The target is a bacterial DUF433 domain-containing protein.

Target sequence: MTLAIVAEFAPLEANEDGVVLVGKTRVTLDTVVAVFNQGATAEEIAYRYPSLNLADIYATIAFYLKHQAEVEAYLQQRQQQAQEVRAMNQARFDPKGLRDRLLACRTEPEAC

Starting minibinder sequence: MRKEMLEEAKSFIYEYVAGNYENGSKDAMARLKKMSDEKLIEIGLYVLDNPGKDLTEEEFEKFQ

Every structure and outcome here is a computed prediction, and none comes from an assay.

The first candidate changes the binder's leucine 6 to valine, tyrosine 16 to alanine and aspartate 49 to proline. In the starting design, our initial baseline, Leu6 rests against target Cys105 and Cys112, Tyr16 against target Asn89 and Phe93, and Asp49 forms a salt bridge with target Arg99. The candidate underperforms in silico and cannot be placed reliably on the target. Losing an aromatic ring or putting proline in helix 3 could each be costly, but their effects cannot be separated.

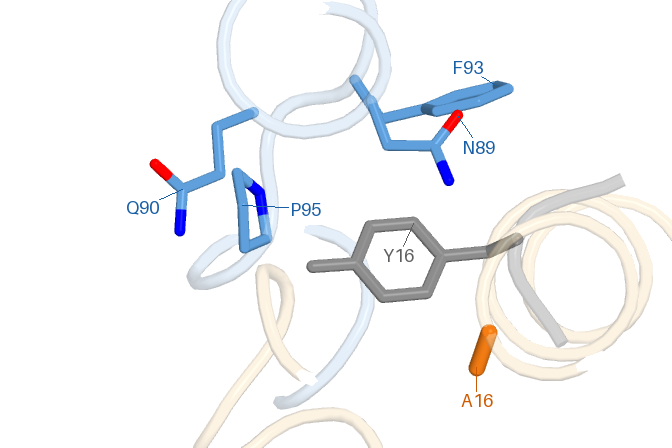
Tyrosine 16 to alanine is overlaid on the baseline pose, with the old side chain gray, the new one orange and target Asn89, Gln90, Phe93 and Pro95 blue. Only one of the repeated predictions is pictured each time, with dashes for its possible hydrogen bonds; a bond that most other predictions lack is treated as absent in the text.

The next candidate changes glycine 24 to alanine, arginine 31 to lysine and leucine 55 to phenylalanine. Gly24, in a loop, grazes target Asp17 and Val19; Arg31, in helix 2, lies against the like-charged target Arg26; and Leu55 has no lasting contact. The predicted effect is strongly negative. No dependable binding geometry emerges, and the original contacts do not explain so large a loss.

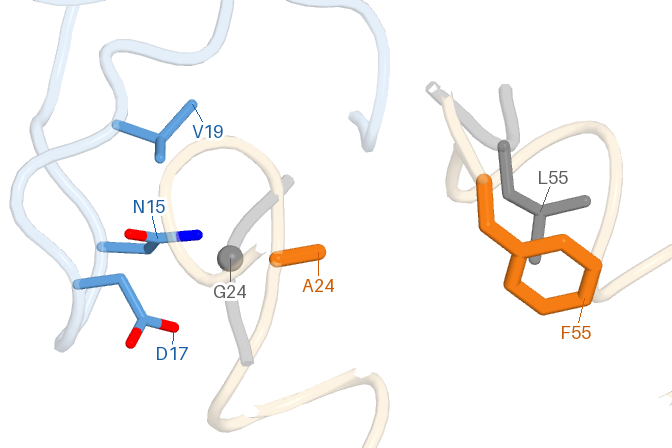
Glycine 24 to alanine and leucine 55 to phenylalanine are overlaid on the baseline pose, with target Asn15, Asp17 and Val19.

Serine 25 to asparagine, aspartate 27 to asparagine and leucine 48 to methionine come together. In helix 2, Ser25 brushes target Asp17, while Asp27 makes a backbone hydrogen bond to it and a salt bridge with target Arg26. Leu48 sits against target Pro95, Leu98 and Arg99. This set is predicted to destabilize the complex greatly, leaving the binder's placement uncertain. Neutralizing Asp27 or reshaping the hydrophobic contact may be responsible.

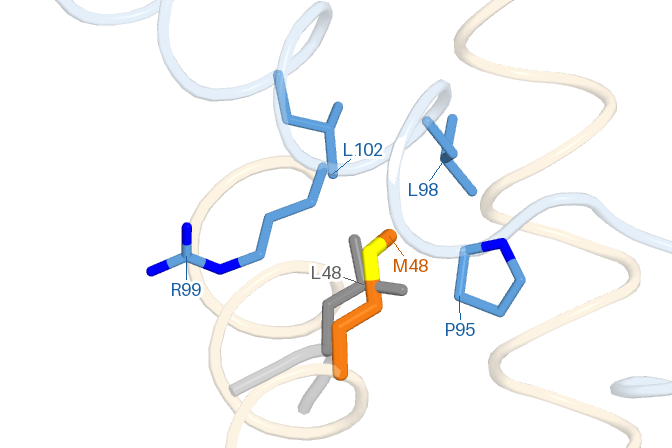
Leucine 48 to methionine is shown with target Pro95, Leu98, Arg99 and Leu102.

A single substitution, lysine 26 to arginine, alters a helix 2 residue that touches target Glu16 and Asp17 and makes a backbone hydrogen bond to the latter. The predicted effect is neutral, so lysine stays. Arginine keeps those contacts and adds a salt bridge with target Glu16. Both side chains are positive, so the new pairing may add little to an existing attraction.

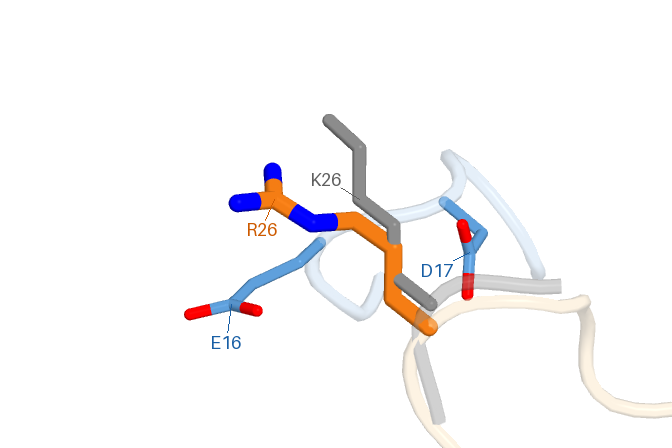
Lysine 26 to arginine appears beside target Glu16 and Asp17.

Another candidate changes leucine 6 to proline, phenylalanine 12 to methionine and aspartate 27 to serine. Leu6 contacts target Cys105 and Cys112, Phe12 in helix 1 meets target Phe93 and Leu98, and Asp27 pairs with target Arg26. The candidate roughly matches the baseline in silico and is not kept. Pro6 retains only the Cys112 contact, Met12 covers the same patch as phenylalanine, and Ser27 replaces the salt bridge with a hydrogen bond. Contacts also come and go elsewhere, so gains and losses may cancel.

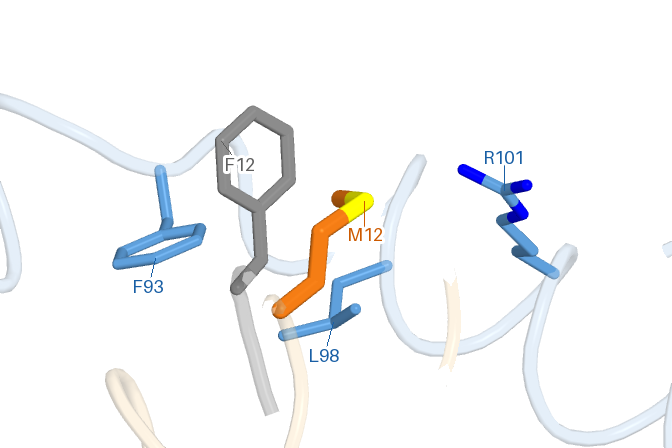
Phenylalanine 12 to methionine is drawn with target Phe93, Leu98 and Arg101.

Next come asparagine 23 to phenylalanine, arginine 31 to glutamate and proline 51 to threonine. The loop residue Asn23 hydrogen-bonds to target Asn15 and the backbone of target Arg26. Arg31 also neighbors that arginine, and Pro51 skims target Arg86 and Gln90. The candidate underperforms badly in silico, with no trustworthy pose. Glutamate might relieve charge repulsion, but any benefit appears outweighed, perhaps by the loss of asparagine's polar side chain.

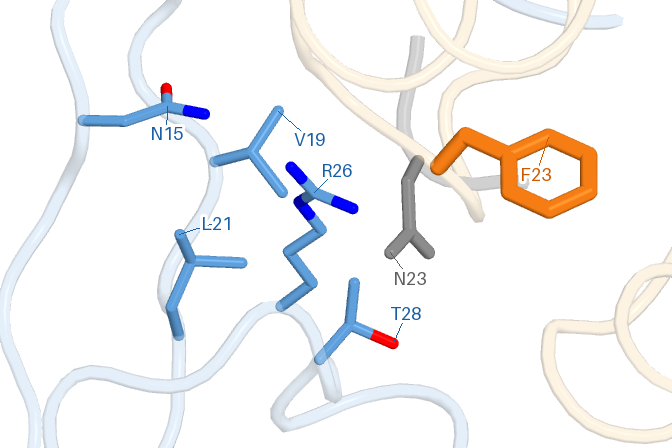
Asparagine 23 to phenylalanine is shown among target Asn15, Val19, Leu21, Arg26 and Thr28.

The following candidate combines asparagine 20 to tryptophan, glutamate 22 to aspartate and lysine 26 to alanine. Asn20 lightly contacts target Arg86 and Asn89, Glu22 makes a backbone hydrogen bond to target Arg78, and Lys26 lies against target Glu16 and Asp17. A large destabilization is predicted, and the binding geometry is unresolved. Tryptophan's bulk and the removal of a positive charge beside acidic residues are both plausible causes.

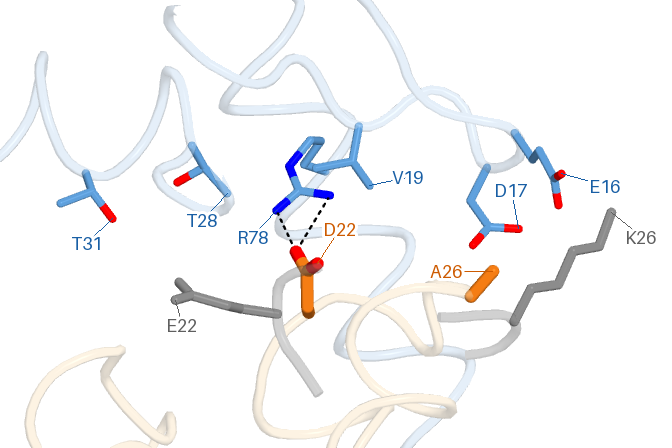
Lysine 26 to alanine and glutamate 22 to aspartate appear with target residues including Glu16, Asp17 and Arg78.

Arginine 2 to glutamate, asparagine 23 to arginine and glutamate 42 to arginine each alter a charge. Arg2 touches target Ala111, Asn23 bonds to target Asn15 and Arg26, and Glu42 in helix 3 forms a salt bridge with target Arg106. The predicted effect is negative, and new contacts cannot be assigned. Arginine at 42 would turn attraction into repulsion, though disturbing the loop at 23 could matter too.

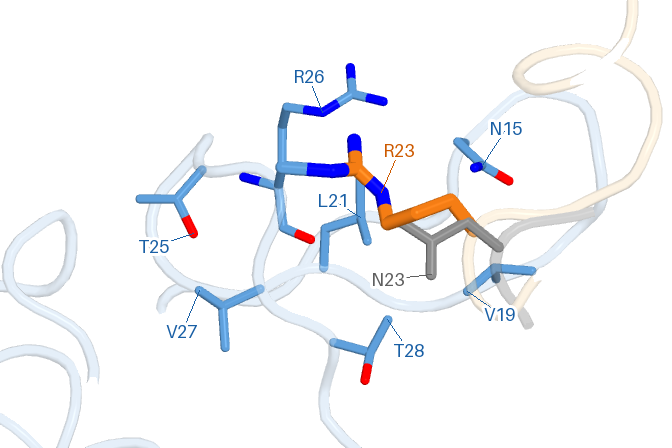
Asparagine 23 to arginine is drawn with target residues including Asn15, Arg26 and Thr28.

Glycine 24 to alanine is now tested alone, at the loop position that grazes target Asp17 and Val19. It underperforms in silico and yields no reliable pose. Since one added methyl group is enough to do this, the loop may need a backbone conformation that glycine adopts more easily than other residues.

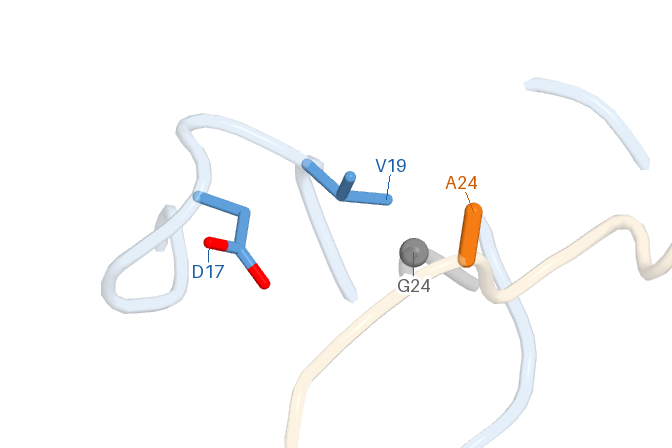
Glycine 24 to alanine is shown beside target Asp17 and Val19.

In helix 1, alanine 9 to leucine enlarges a side chain that only just reaches target Leu98 and Leu102. The substitution is predicted to stabilize the complex, and this candidate becomes the baseline. Leu9 settles against target Arg101, which binder Met5 no longer touches. Leucine probably fills space along the nonpolar stem of the arginine, a reminder that charged residues also offer surface for packing.

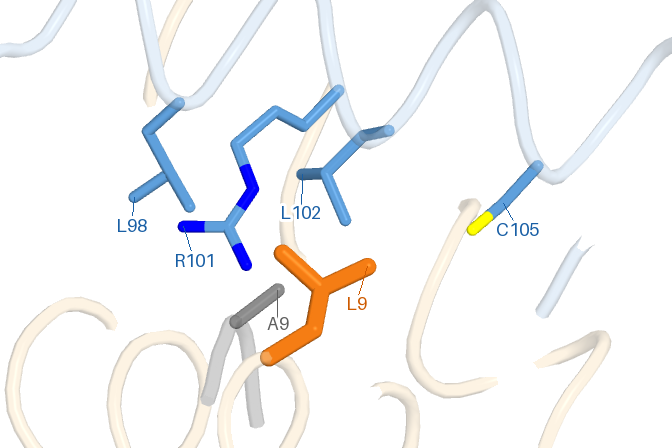
Alanine 9 to leucine appears with target Leu98, Arg101, Leu102 and Cys105.

With Leu9 in place, a candidate changes glycine 24 to arginine, aspartate 54 to glutamate and glutamate 57 to tyrosine. Gly24 still skirts target Asp17 and Val19, the loop residue Asp54 forms a salt bridge with target Arg86, and Glu57 in helix 4 touches target Arg26. Together they have a negative predicted effect. Tyr57 extends to target Val27 and Tyr49, but Glu54 loses the salt bridge and Arg24 makes only glancing contacts. Binder Asn23 and Ser25 also lose backbone hydrogen bonds, which suggests a disturbance around position 24.

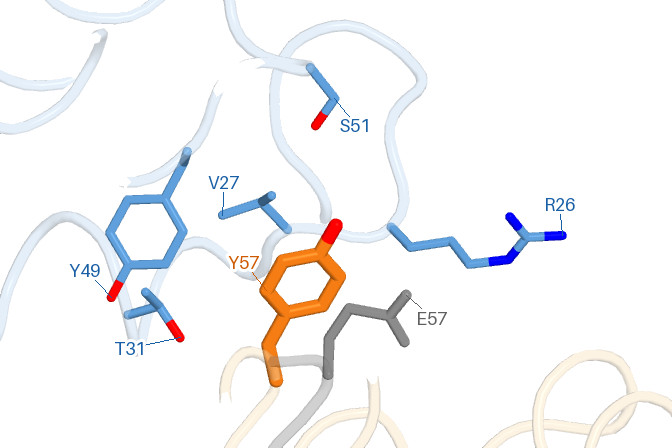
Glutamate 57 to tyrosine is shown with target residues including Arg26, Val27 and Tyr49.

Leucine 6 to proline returns on its own, in the loop before helix 1, where Leu6 now touches only target Cys112. It outperforms the baseline in silico by a wide margin and is carried forward with Leu9. Pro6 keeps that contact, binder Asp27 regains a backbone hydrogen bond to target Asp17, and binder Ile41 reaches target Arg106. These small shifts do not clearly explain the gain. Proline may stiffen the approach to the helix, but it was also part of an earlier neutral candidate, so its benefit may depend on the accompanying residues.

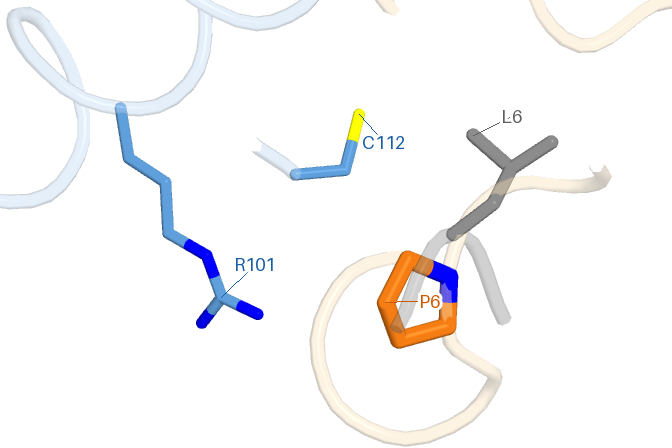
Leucine 6 to proline is drawn with target Arg101 and Cys112.

On this baseline, glycine 24 to leucine puts a branched hydrophobic side chain where the loop brushes target Asp17 and Val19. The predicted effect is strongly negative, and no convincing pose remains. As with alanine, a need for glycine's backbone freedom is a likely reason.

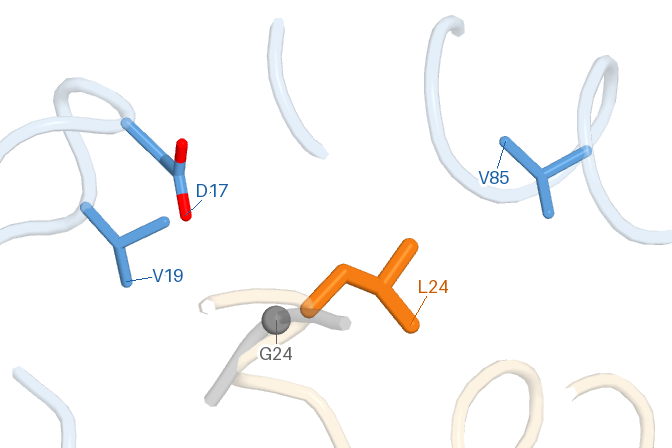
Glycine 24 to leucine appears beside target Asp17, Val19 and Val85.

Another combination changes phenylalanine 12 to methionine, asparagine 20 to serine and aspartate 27 to serine. Phe12 lies against target Phe93 and Leu98, Asn20 scarcely reaches target Arg86 and Asn89, and Asp27 engages target Asp17 and Arg26. The candidate outperforms the baseline in silico, and all three substitutions are kept. Met12 preserves the hydrophobic contacts, Ser20 has no persistent partner, and Ser27 trades the salt bridge for hydrogen bonds to target Asn15 and Asp17. Binder Glu57 now pairs with target Arg26, and binder Gly52 gains a backbone hydrogen bond to target Arg86. A neutral hydroxyl may suit the acidic neighborhood better than aspartate, but no single substitution can be credited.

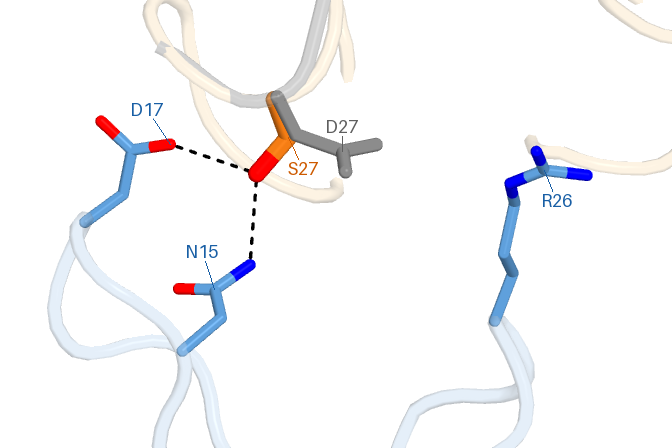
Aspartate 27 to serine is shown with target Asn15, Asp17 and Arg26.

Tyrosine 16 to isoleucine replaces a helix 1 ring that now contacts target Asn89, Phe93 and Leu98. Predicted stability is essentially unchanged, and tyrosine stays. Ile16 keeps the contacts with target Phe93 and Leu98 but loses Asn89, suggesting that hydrophobic coverage matters more here than the ring or its hydroxyl.

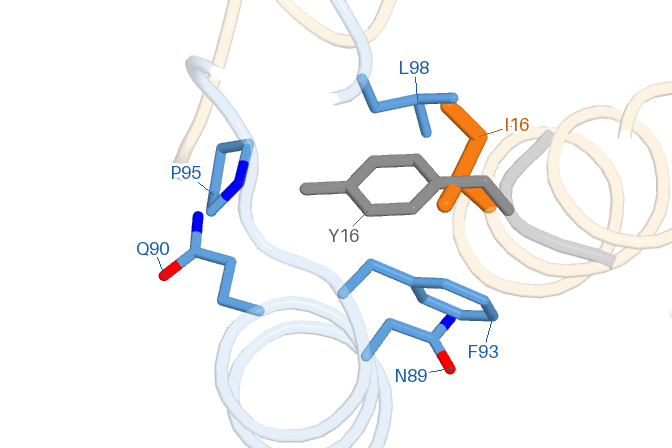
Tyrosine 16 to isoleucine is drawn with target residues including Asn89, Phe93 and Leu98.

A further candidate changes isoleucine 13 to valine, asparagine 23 to aspartate and aspartate 54 to proline. Ile13 touches target Leu102, Asn23 bonds to target Asn15 and the Arg26 backbone, and Asp54 pairs with target Arg86. The set is predicted to destabilize the complex severely. Val13 keeps its contact, while Asp23 gains a salt bridge with target Arg78 but loses the bond to the Arg26 backbone. Pro54 touches target Arg86 without a charge to pair with it. The cost may come from that lost pairing or from aspartate's inability to donate a side-chain hydrogen bond, though neither is isolated.

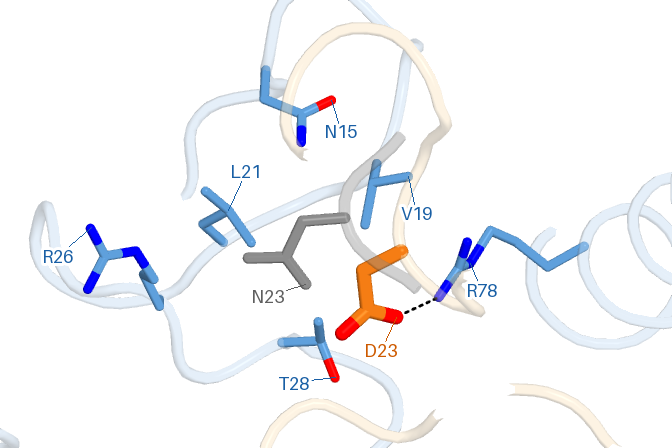
Asparagine 23 to aspartate appears with target residues including Asn15, Arg26, Thr28 and Arg78.

The best design overall carries leucine 6 to proline, alanine 9 to leucine, phenylalanine 12 to methionine, asparagine 20 to serine and aspartate 27 to serine. It far outperforms the start in silico, and its interface is predicted with confidence.

Final sequence: MRKEMPEELKSMIYEYVAGSYENGSKSAMARLKKMSDEKLIEIGLYVLDNPGKDLTEEEFEKFQ

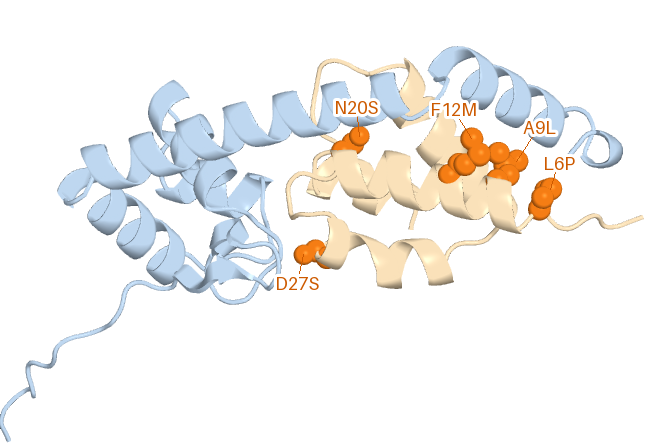
The whole final complex shows the target in pale blue and the binder in pale orange, with side chains that differ from the start as orange spheres.

Against this target, the predictions favor a binder that covers the hydrophobic surface around target Phe93, Leu98 and Leu102. Binder Leu9, Met12, Ile13 and Tyr16 do this from helix 1, and Ile41, Leu45 and Leu48 from helix 3. Proline at 6 and leucine at 9 have the clearest individual support, while position 16 accepts isoleucine about as well as tyrosine.

Around that surface, the modelled interface matches target arginines with acidic side chains. Binder Glu8, Glu15, Glu42, Asp49, Asp54 and Glu57 pair with target Arg101, Arg92, Arg106, Arg99, Arg86 and Arg26, respectively. Near target Asn15, Glu16 and Asp17, the predictions favor a binder with asparagine at 23, glycine at 24, lysine or arginine at 26 and, as part of a combination, serine at 27.

The clearest thing to avoid is replacing binder Gly24, however little it touches. With less certainty, because the substitutions come in groups, the predictions also disfavor replacing binder Asn23, shrinking position 16 to alanine and removing the negative charges at 42, 49 or 54.